# Designing a minibinder against flagellar protein FliT

The binder covers a long, mostly helical surface of the flagellar protein FliT, where tryptophans and leucines lie among charged and polar side chains. It is a 65-residue minibinder whose second helix runs along this surface. All structures and effects on binding described here are computed predictions, not laboratory measurements.

Target sequence: MKPPVEESHQDHLSSLQEWQRLTNAETLAIEAGHWDELAQLHTAKGDLKSQMECQDFSSVDPKWKTEIVAGEERNRDLLQEKLDDLQLRLNEGTRSINNIQRVHRAYGHQPLHERQTTPIWHQVT

Starting binder: QAAALLLLLAAAAAANSKGGDSRRIRRLIERAEEVMQLQHLQNKNTRWTSFWLDEDARKRRRRRQ

Co-folded model of the target and the binder:
């Protein structure tokens, strides 16, 4: 449930808990495609990062570090999945266009181009 | 990266085409550019958490207070 914490000082734990909260919110924003919200969450993390760079985490339970890194890696992978999907859809759309351009370029000057580049008035049907 | 750039260039050439397919592709390009910007920021955070938290433990900023 709650990881072992440094009971004497809660300041560093509070920053790690807030980072984790923001990471979970980022996960939801990525899954929902709420990109403006994700940008706002990245800004909030930037502010927190500046605060955390002034803190000492050497006595924090390593489980917190592991969880924080894992959350970042999960969000990185989720974003890559969204981009891969967009890239696949773009590939499908541009393949249709590229095939038309490739056919046009490939047959524009070849002996067989009569069938592929024959003008409508030449073919008359 | 290079593949993503090629797709953007090909889709820009397709954007000179007319029709609903061209408009759909333009929207996909805008979304992909937006997501790529967010991906760069996410990658910075991923690297920062791995490096900074480890480095803080090793480097020990020399807290002399």
């Amino acid at each position: 449930m709650k990881p072992p914490v440094e009971e004497s000082h809660q300041d560093h734990l509070s920053s790690l808990q807030e980072w984790q909260r923001l990471t979970n919110a980022e996960t939801l924003a990525i899954e929902a495609g709420h990109w403006d919200e994700l940008a706002q969450l990245h800004t909030a993390k930037g502010d927190l990062k500046s605060q955390m760079e002034c803190q000492d985490f050497s006595s924090v339970d390593p489980k917190w570090k592991t969880e924080i890194v894992a959350g970042e890696e999960r969000n990185r992978d989720l974003l890559q999945e969204k981009l891969d999907d967009l890239q696949l859809r773009l590939n499908e759309g541009t393949r249709s266009i590229n095939n038309i351009q490739r056919v046009h370029r490939a047959y524009g000057h070849q002996p067989l181009h009569e069938r592929q580049t024959t003008p409508i008035w030449h073919q008359v049907t | 990266q290079a593949a993503a750039l090629l797709l953007l260039l090909a889709a820009a050439a397709a954007a000179n085409s007319k029709g609903g397919d061209s408009r759909r592709i333009r929207r996909l390009i805008e979304r992909a550019e937006e997501v790529m910007q967010l991906q760069h920021l996410q990658n910075k955070n991923t690297r920062w958490t791995s490096f900074w938290l480890d480095e803080d433990a090793r480097k020990r900023r020399r807290r002399r207070q």

Each mutant is made from the best design so far, the incumbent, and replaces it only if predicted to bind better. Residue names such as W35 refer to the target unless marked as the binder's; numbered positions always belong to the binder.

## 1. Positions 34 and 50

The mutations are E to T at position 34, which rests on W35 near the like-charged D36, and S to R at position 50, which grazes V69. Where they are made, predicted affinity is preserved, and neither is kept. Threonine retains W35 without the charge conflict. Arginine forms a salt bridge with E73 but approaches R76, so attraction and repulsion may cancel.

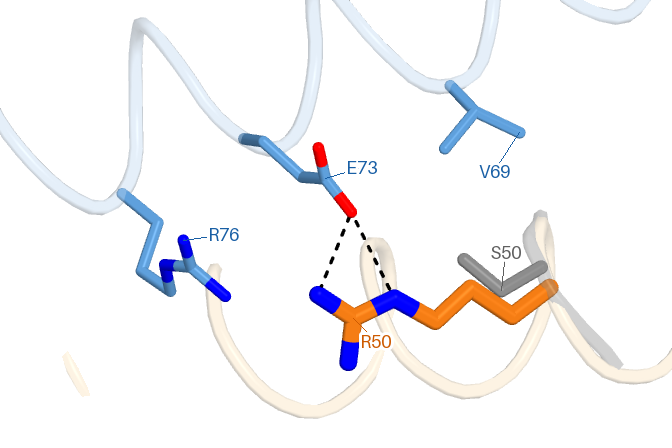
S to R at position 50, with the old side chain gray, the new one orange, and target V69, E73 and R76 blue. The close-ups each come from a single predicted structure, whose polar contacts are dashed; only those that persist from model to model count as bonds in the text.

## 2. Positions 3 and 31

Next come A to M at position 3, which skims Q87, and R to E at position 31, which lies against W35 and L86. This variant is predicted to bind more avidly than the incumbent, and replaces it. Methionine packs against L83 and Q87, while glutamate keeps both old contacts and hydrogen-bonds to W35. The extra packing, the new bond or both could be responsible.

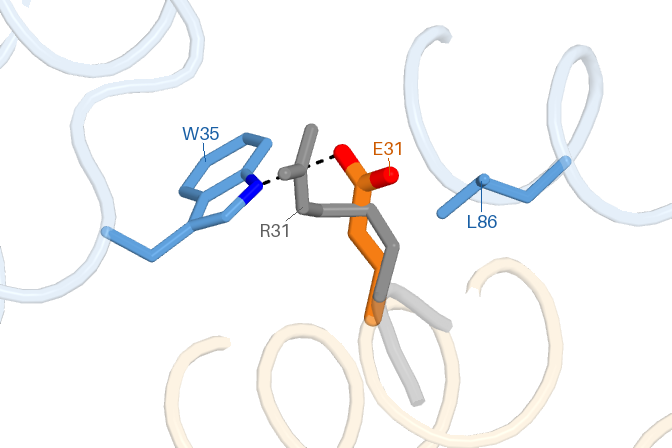
R to E at position 31, beside target W35 and L86.

## 3. Positions 41 and 49

This mutant pairs L to E at position 41, on H42, with T to I at position 49, on I68, V69 and E72. Set against the incumbent, it is modelled as an equivalent binder and is not retained. Glutamate still touches H42, and isoleucine exchanges V69 for W19, plausibly an even trade.

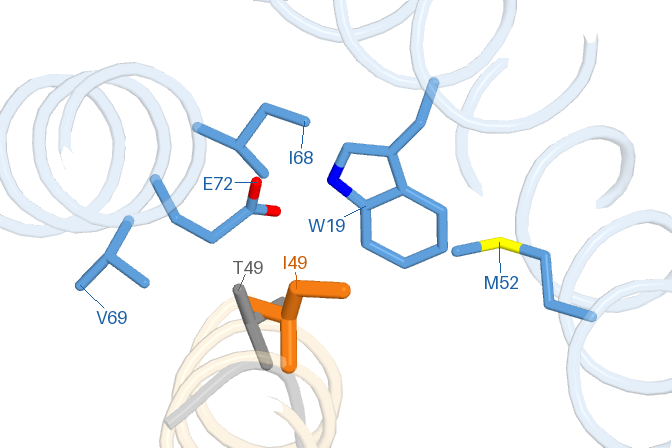
T to I at position 49, among target W19, I68, V69 and E72.

## 4. Positions 39 and 56

Binder Q39 hydrogen-bonds to Q80, and binder D56 forms a salt bridge with K65. When Q to A at position 39 and D to E at position 56 are introduced, computed binding is essentially unchanged, so the incumbent stays. Alanine touches L79, and glutamate bonds to the F57 backbone near the target's negatively charged D56. Binder D54 takes over the K65 bridge, perhaps offsetting the losses.

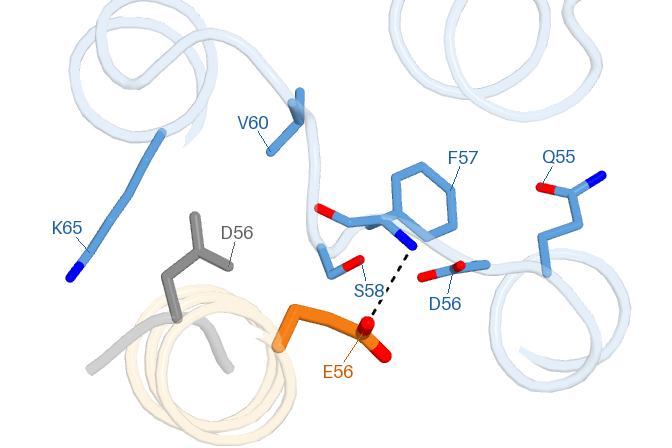
D to E at position 56, with target D56, F57, S58 and K65.

## 5. Positions 6 and 41

Binder L6 contacts Q87, L90 and N91, and binder L41 contacts H42. Following L to A at position 6 and L to E at position 41, the target is expected to be bound better, and this mutant becomes the incumbent. Alanine only brushes Q87 and N91, glutamate keeps H42, and binder L7 and A13 gain contacts with L90 and T94, respectively. A smaller side chain may let the first helix settle closer, although neither mutation is tested alone.

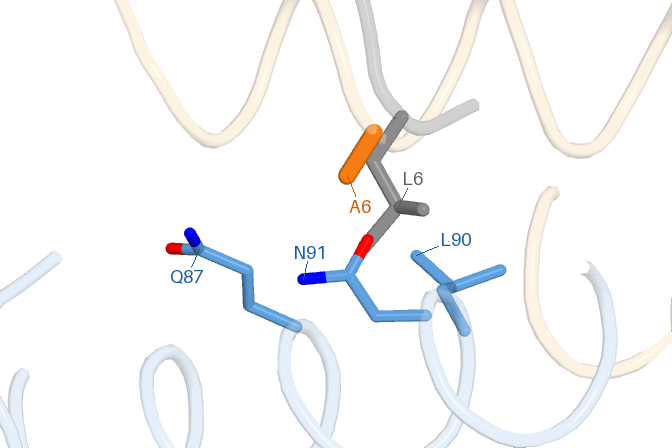
L to A at position 6, facing target Q87, L90 and N91.

## 6. Positions 32 and 38

Consider A to Y at position 32, which touches L86, and L to F at position 38, which meets target W35, L38, A39 and H42. Honestly, the prediction looks like a step backward, and both are dropped. Tyrosine adds L83, Q87 and L90, and phenylalanine adds L79, but binder M3 loses Q87, binder L7 loses L90 and binder N45 loses its bond to K49. The bulky rings may gain their contacts by displacing useful neighbors.

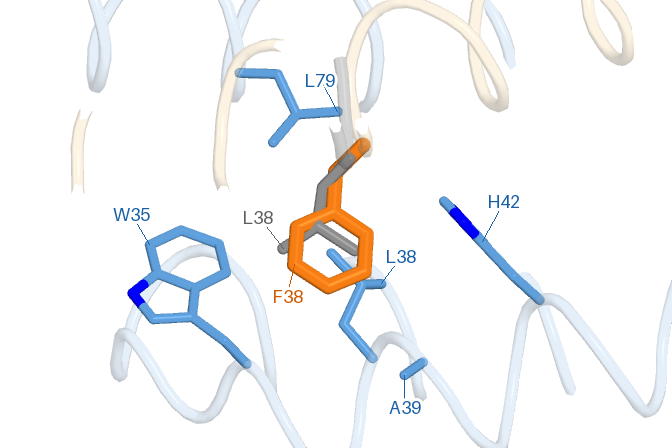
L to F at position 38, amid target W35, L38, A39, H42 and L79.

## 7. Positions 2 and 49

Here A to R at position 2, which scarcely reaches Q87, joins T to I at position 49, now on I68 and E72. With these mutations, modelled affinity holds steady and the incumbent remains. Arginine stays peripheral, and isoleucine again adds W19 without evident benefit.

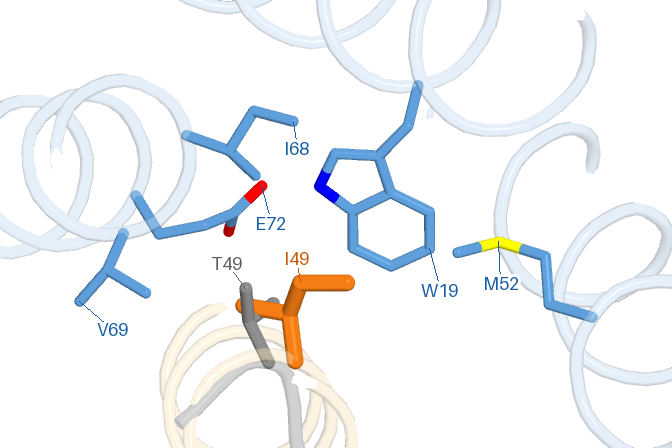
T to I at position 49, near target W19, I68 and E72.

## 8. Positions 31 and 35

Binder E31 bonds to W35 and touches L86, while binder V35 sits among W35, L79, L83 and L86. The variant with E to Q at position 31 and V to R at position 35 is predicted to bind less avidly than the incumbent, and is discarded. Glutamine loses W35, as does binder E34. Arginine keeps valine's partners but brings a charge into a hydrophobic patch. Either the lost bond or the cost of burying charge could explain the result.

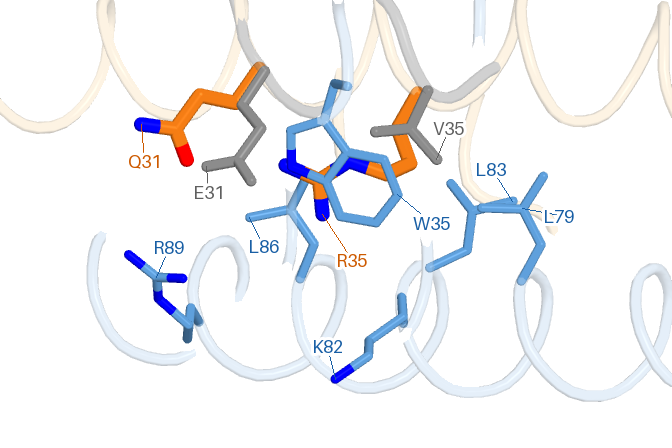
V to R at position 35 and E to Q at position 31, with target W35, L79, L83, L86 and R89.

## 9. Positions 49 and 52

Now T to I at position 49, against I68 and E72, accompanies W to Q at position 52, against E53. Compared with the incumbent, this is an equivalent binder in the prediction, and nothing is carried forward. Isoleucine swaps I68 for W19, and glutamine makes only glancing contacts, suggesting that the ring at position 52 is dispensable here.

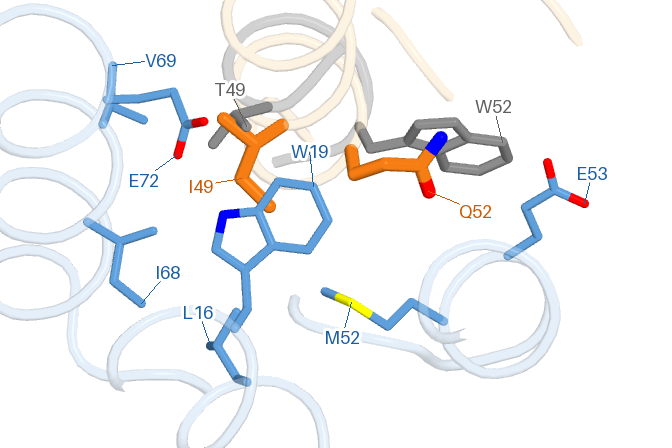
T to I at position 49 and W to Q at position 52, with target W19, M52, E53, I68 and E72.

## 10. Positions 12 and 48

Binder A12 has no stable contact, whereas binder W48 lies against W19, K49, M52 and E53 and hydrogen-bonds to E53. When A to R at position 12 and W to F at position 48 are introduced, predicted binding is weakened, and the incumbent stands. Arginine finds no partner. Phenylalanine keeps the packing but cannot donate the bond, and binder N16 loses its backbone bond to Q101. Either mutation could be at fault.

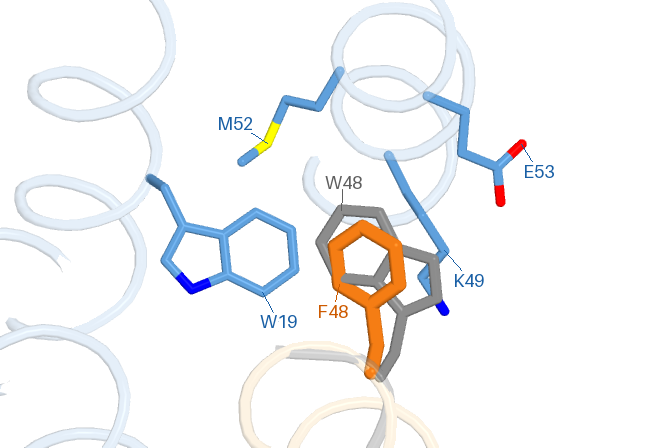
W to F at position 48, against target W19, K49, M52 and E53.

## 11. Positions 49 and 50

Binder T49 meets I68 and E72, and binder S50 grazes V69. Following T to I at position 49 and S to R at position 50, the target is expected to be bound as well as by the incumbent, which stays. Isoleucine adds W19, while arginine touches V69 and pairs with E73. Once more, nearby R76 may offset the salt bridge.

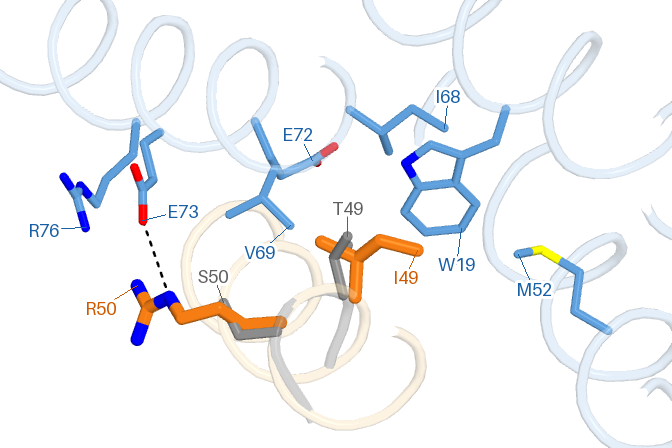
T to I at position 49 and S to R at position 50, with target W19, V69, E73 and R76.

## 12. Positions 48 and 62

Take W to L at position 48, on W19, K49, M52 and E53, with R to I at position 62, which brushes target D56. Frankly, the modelled result looks like a wash, and neither is kept. Leucine retains only K49, and isoleucine has no lasting contact. Binder W52 now reaches W19, possibly compensating. Losing the tryptophan and its E53 bond therefore need not be costly.

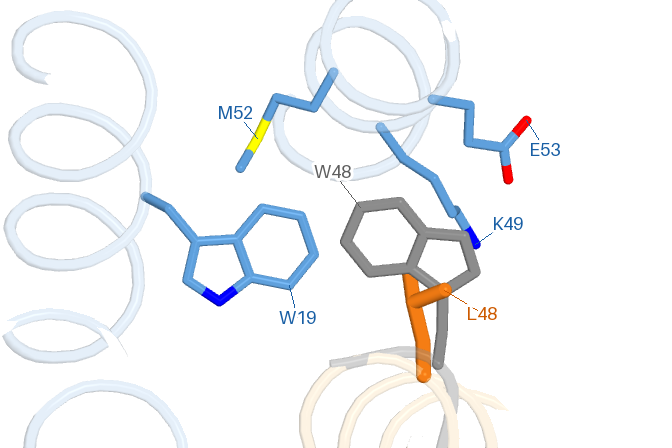
W to L at position 48, beside target W19, K49, M52 and E53.

## 13. Positions 10 and 52

The mutations are A to V at position 10, which skims L90 and T94, and W to R at position 52, which rests on E53. Where they are made, computed affinity falls, so both are dropped. Valine remains marginal, while arginine touches F57 and bonds to the backbones of M52 and Q55. Binder A13, N16 and S17 lose contacts with T94, Q101 and I97, respectively, which may outweigh those gains.

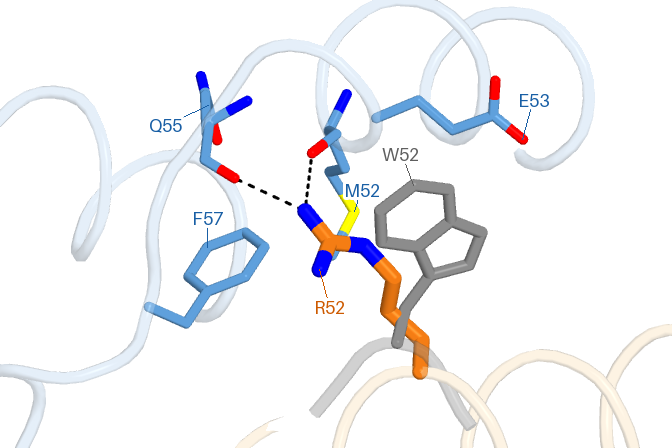
W to R at position 52, with target M52, E53, Q55 and F57.

## 14. Positions 25 and 44

This mutant combines I to L at position 25, on G93 and I97, with K to T at position 44, which lacks a steady partner. It is predicted to bind about as well as the incumbent and is set aside. Leucine adds L90, threonine grazes K49, and binder E41 gains a bond to H42. These additions apparently count for little.

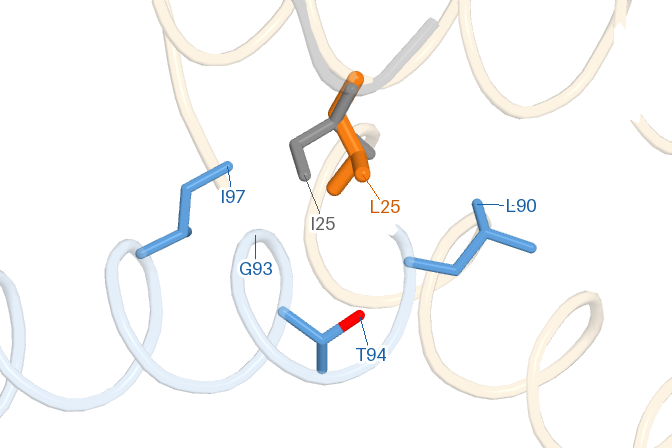
I to L at position 25, facing target L90, G93, T94 and I97.

## 15. Positions 41 and 45

Binder E41 leans on H42, and binder N45 touches W19 and bonds to K49. The variant with E to G at position 41 and N to H at position 45, set against the incumbent, is computed to be an equivalent binder and is not adopted. Glycine largely gives up H42, while histidine loses the bond but contacts W19, H42 and K45, perhaps filling the gap.

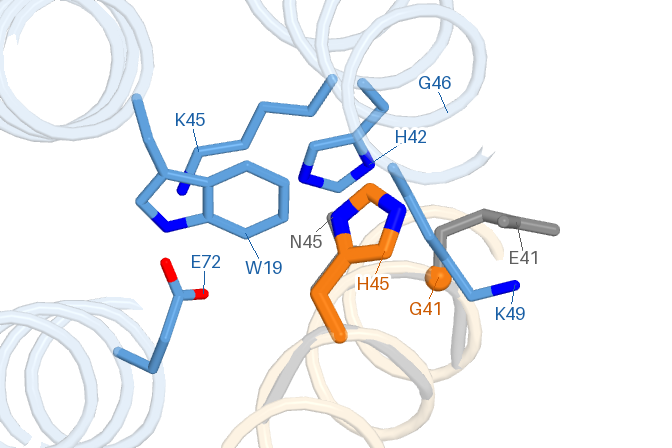
N to H at position 45 and E to G at position 41, with target W19, H42, K45 and K49.

## 16. Positions 2 and 13

Binder A2 hardly reaches Q87, and binder A13 sits on T94 and I97. When A to H at position 2 and A to M at position 13 are introduced, modelled binding is weakened, and the incumbent stays. Both new residues keep the old partners, so the contacts do not explain the decline.

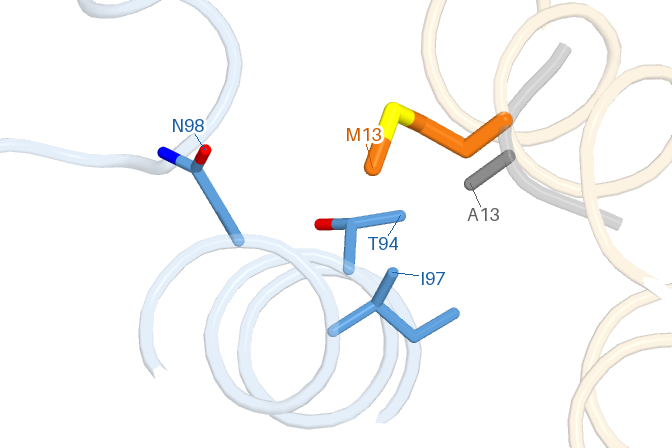
A to M at position 13, near target T94, I97 and N98.

## What FliT wants from a binder

The best design is mutant 5, predicted to bind far better than the start. It carries A to M at position 3, L to A at position 6, R to E at position 31 and L to E at position 41.

Final binder: QAMALALLLAAAAAANSKGGDSRRIRRLIEEAEEVMQLQHEQNKNTRWTSFWLDEDARKRRRRRQ

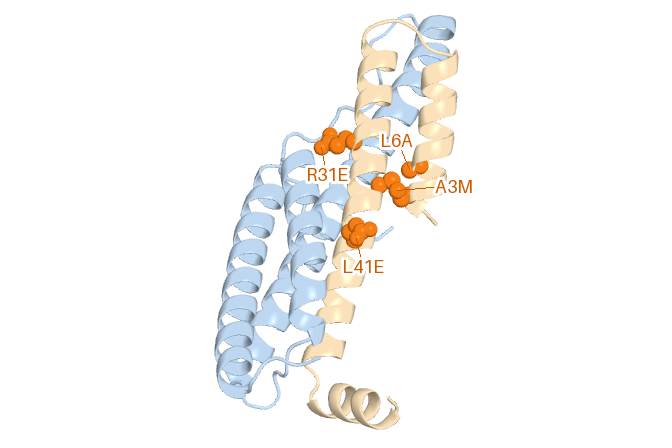
The final complex, with the target pale blue, the binder pale orange and side chains that differ from the start as orange spheres.

The predictions favor a second helix that lays compact or aliphatic side chains, binder L28, A32, V35, M36 and L38, over the patch around target W35, L83 and L86. Beside them, binder E31 bonds to W35, and binder Q42, never varied, bonds to E72. On the first helix, the favored design has methionine at position 3 and alanine at positions 6, 10 and 13. Binder W48 packs broadly near W19, though leucine is tolerated there in one pairing, and positions 41, 49 and 50 accept varied chemistry.

Because mutations come in pairs, the warnings are tentative. The predictions disfavor aromatic bulk at positions 32 and 38, positive charge at position 35 together with loss of the W35 bond, and changes that loosen contact with target T94, I97 and Q101. An added contact is worth judging by what it costs elsewhere.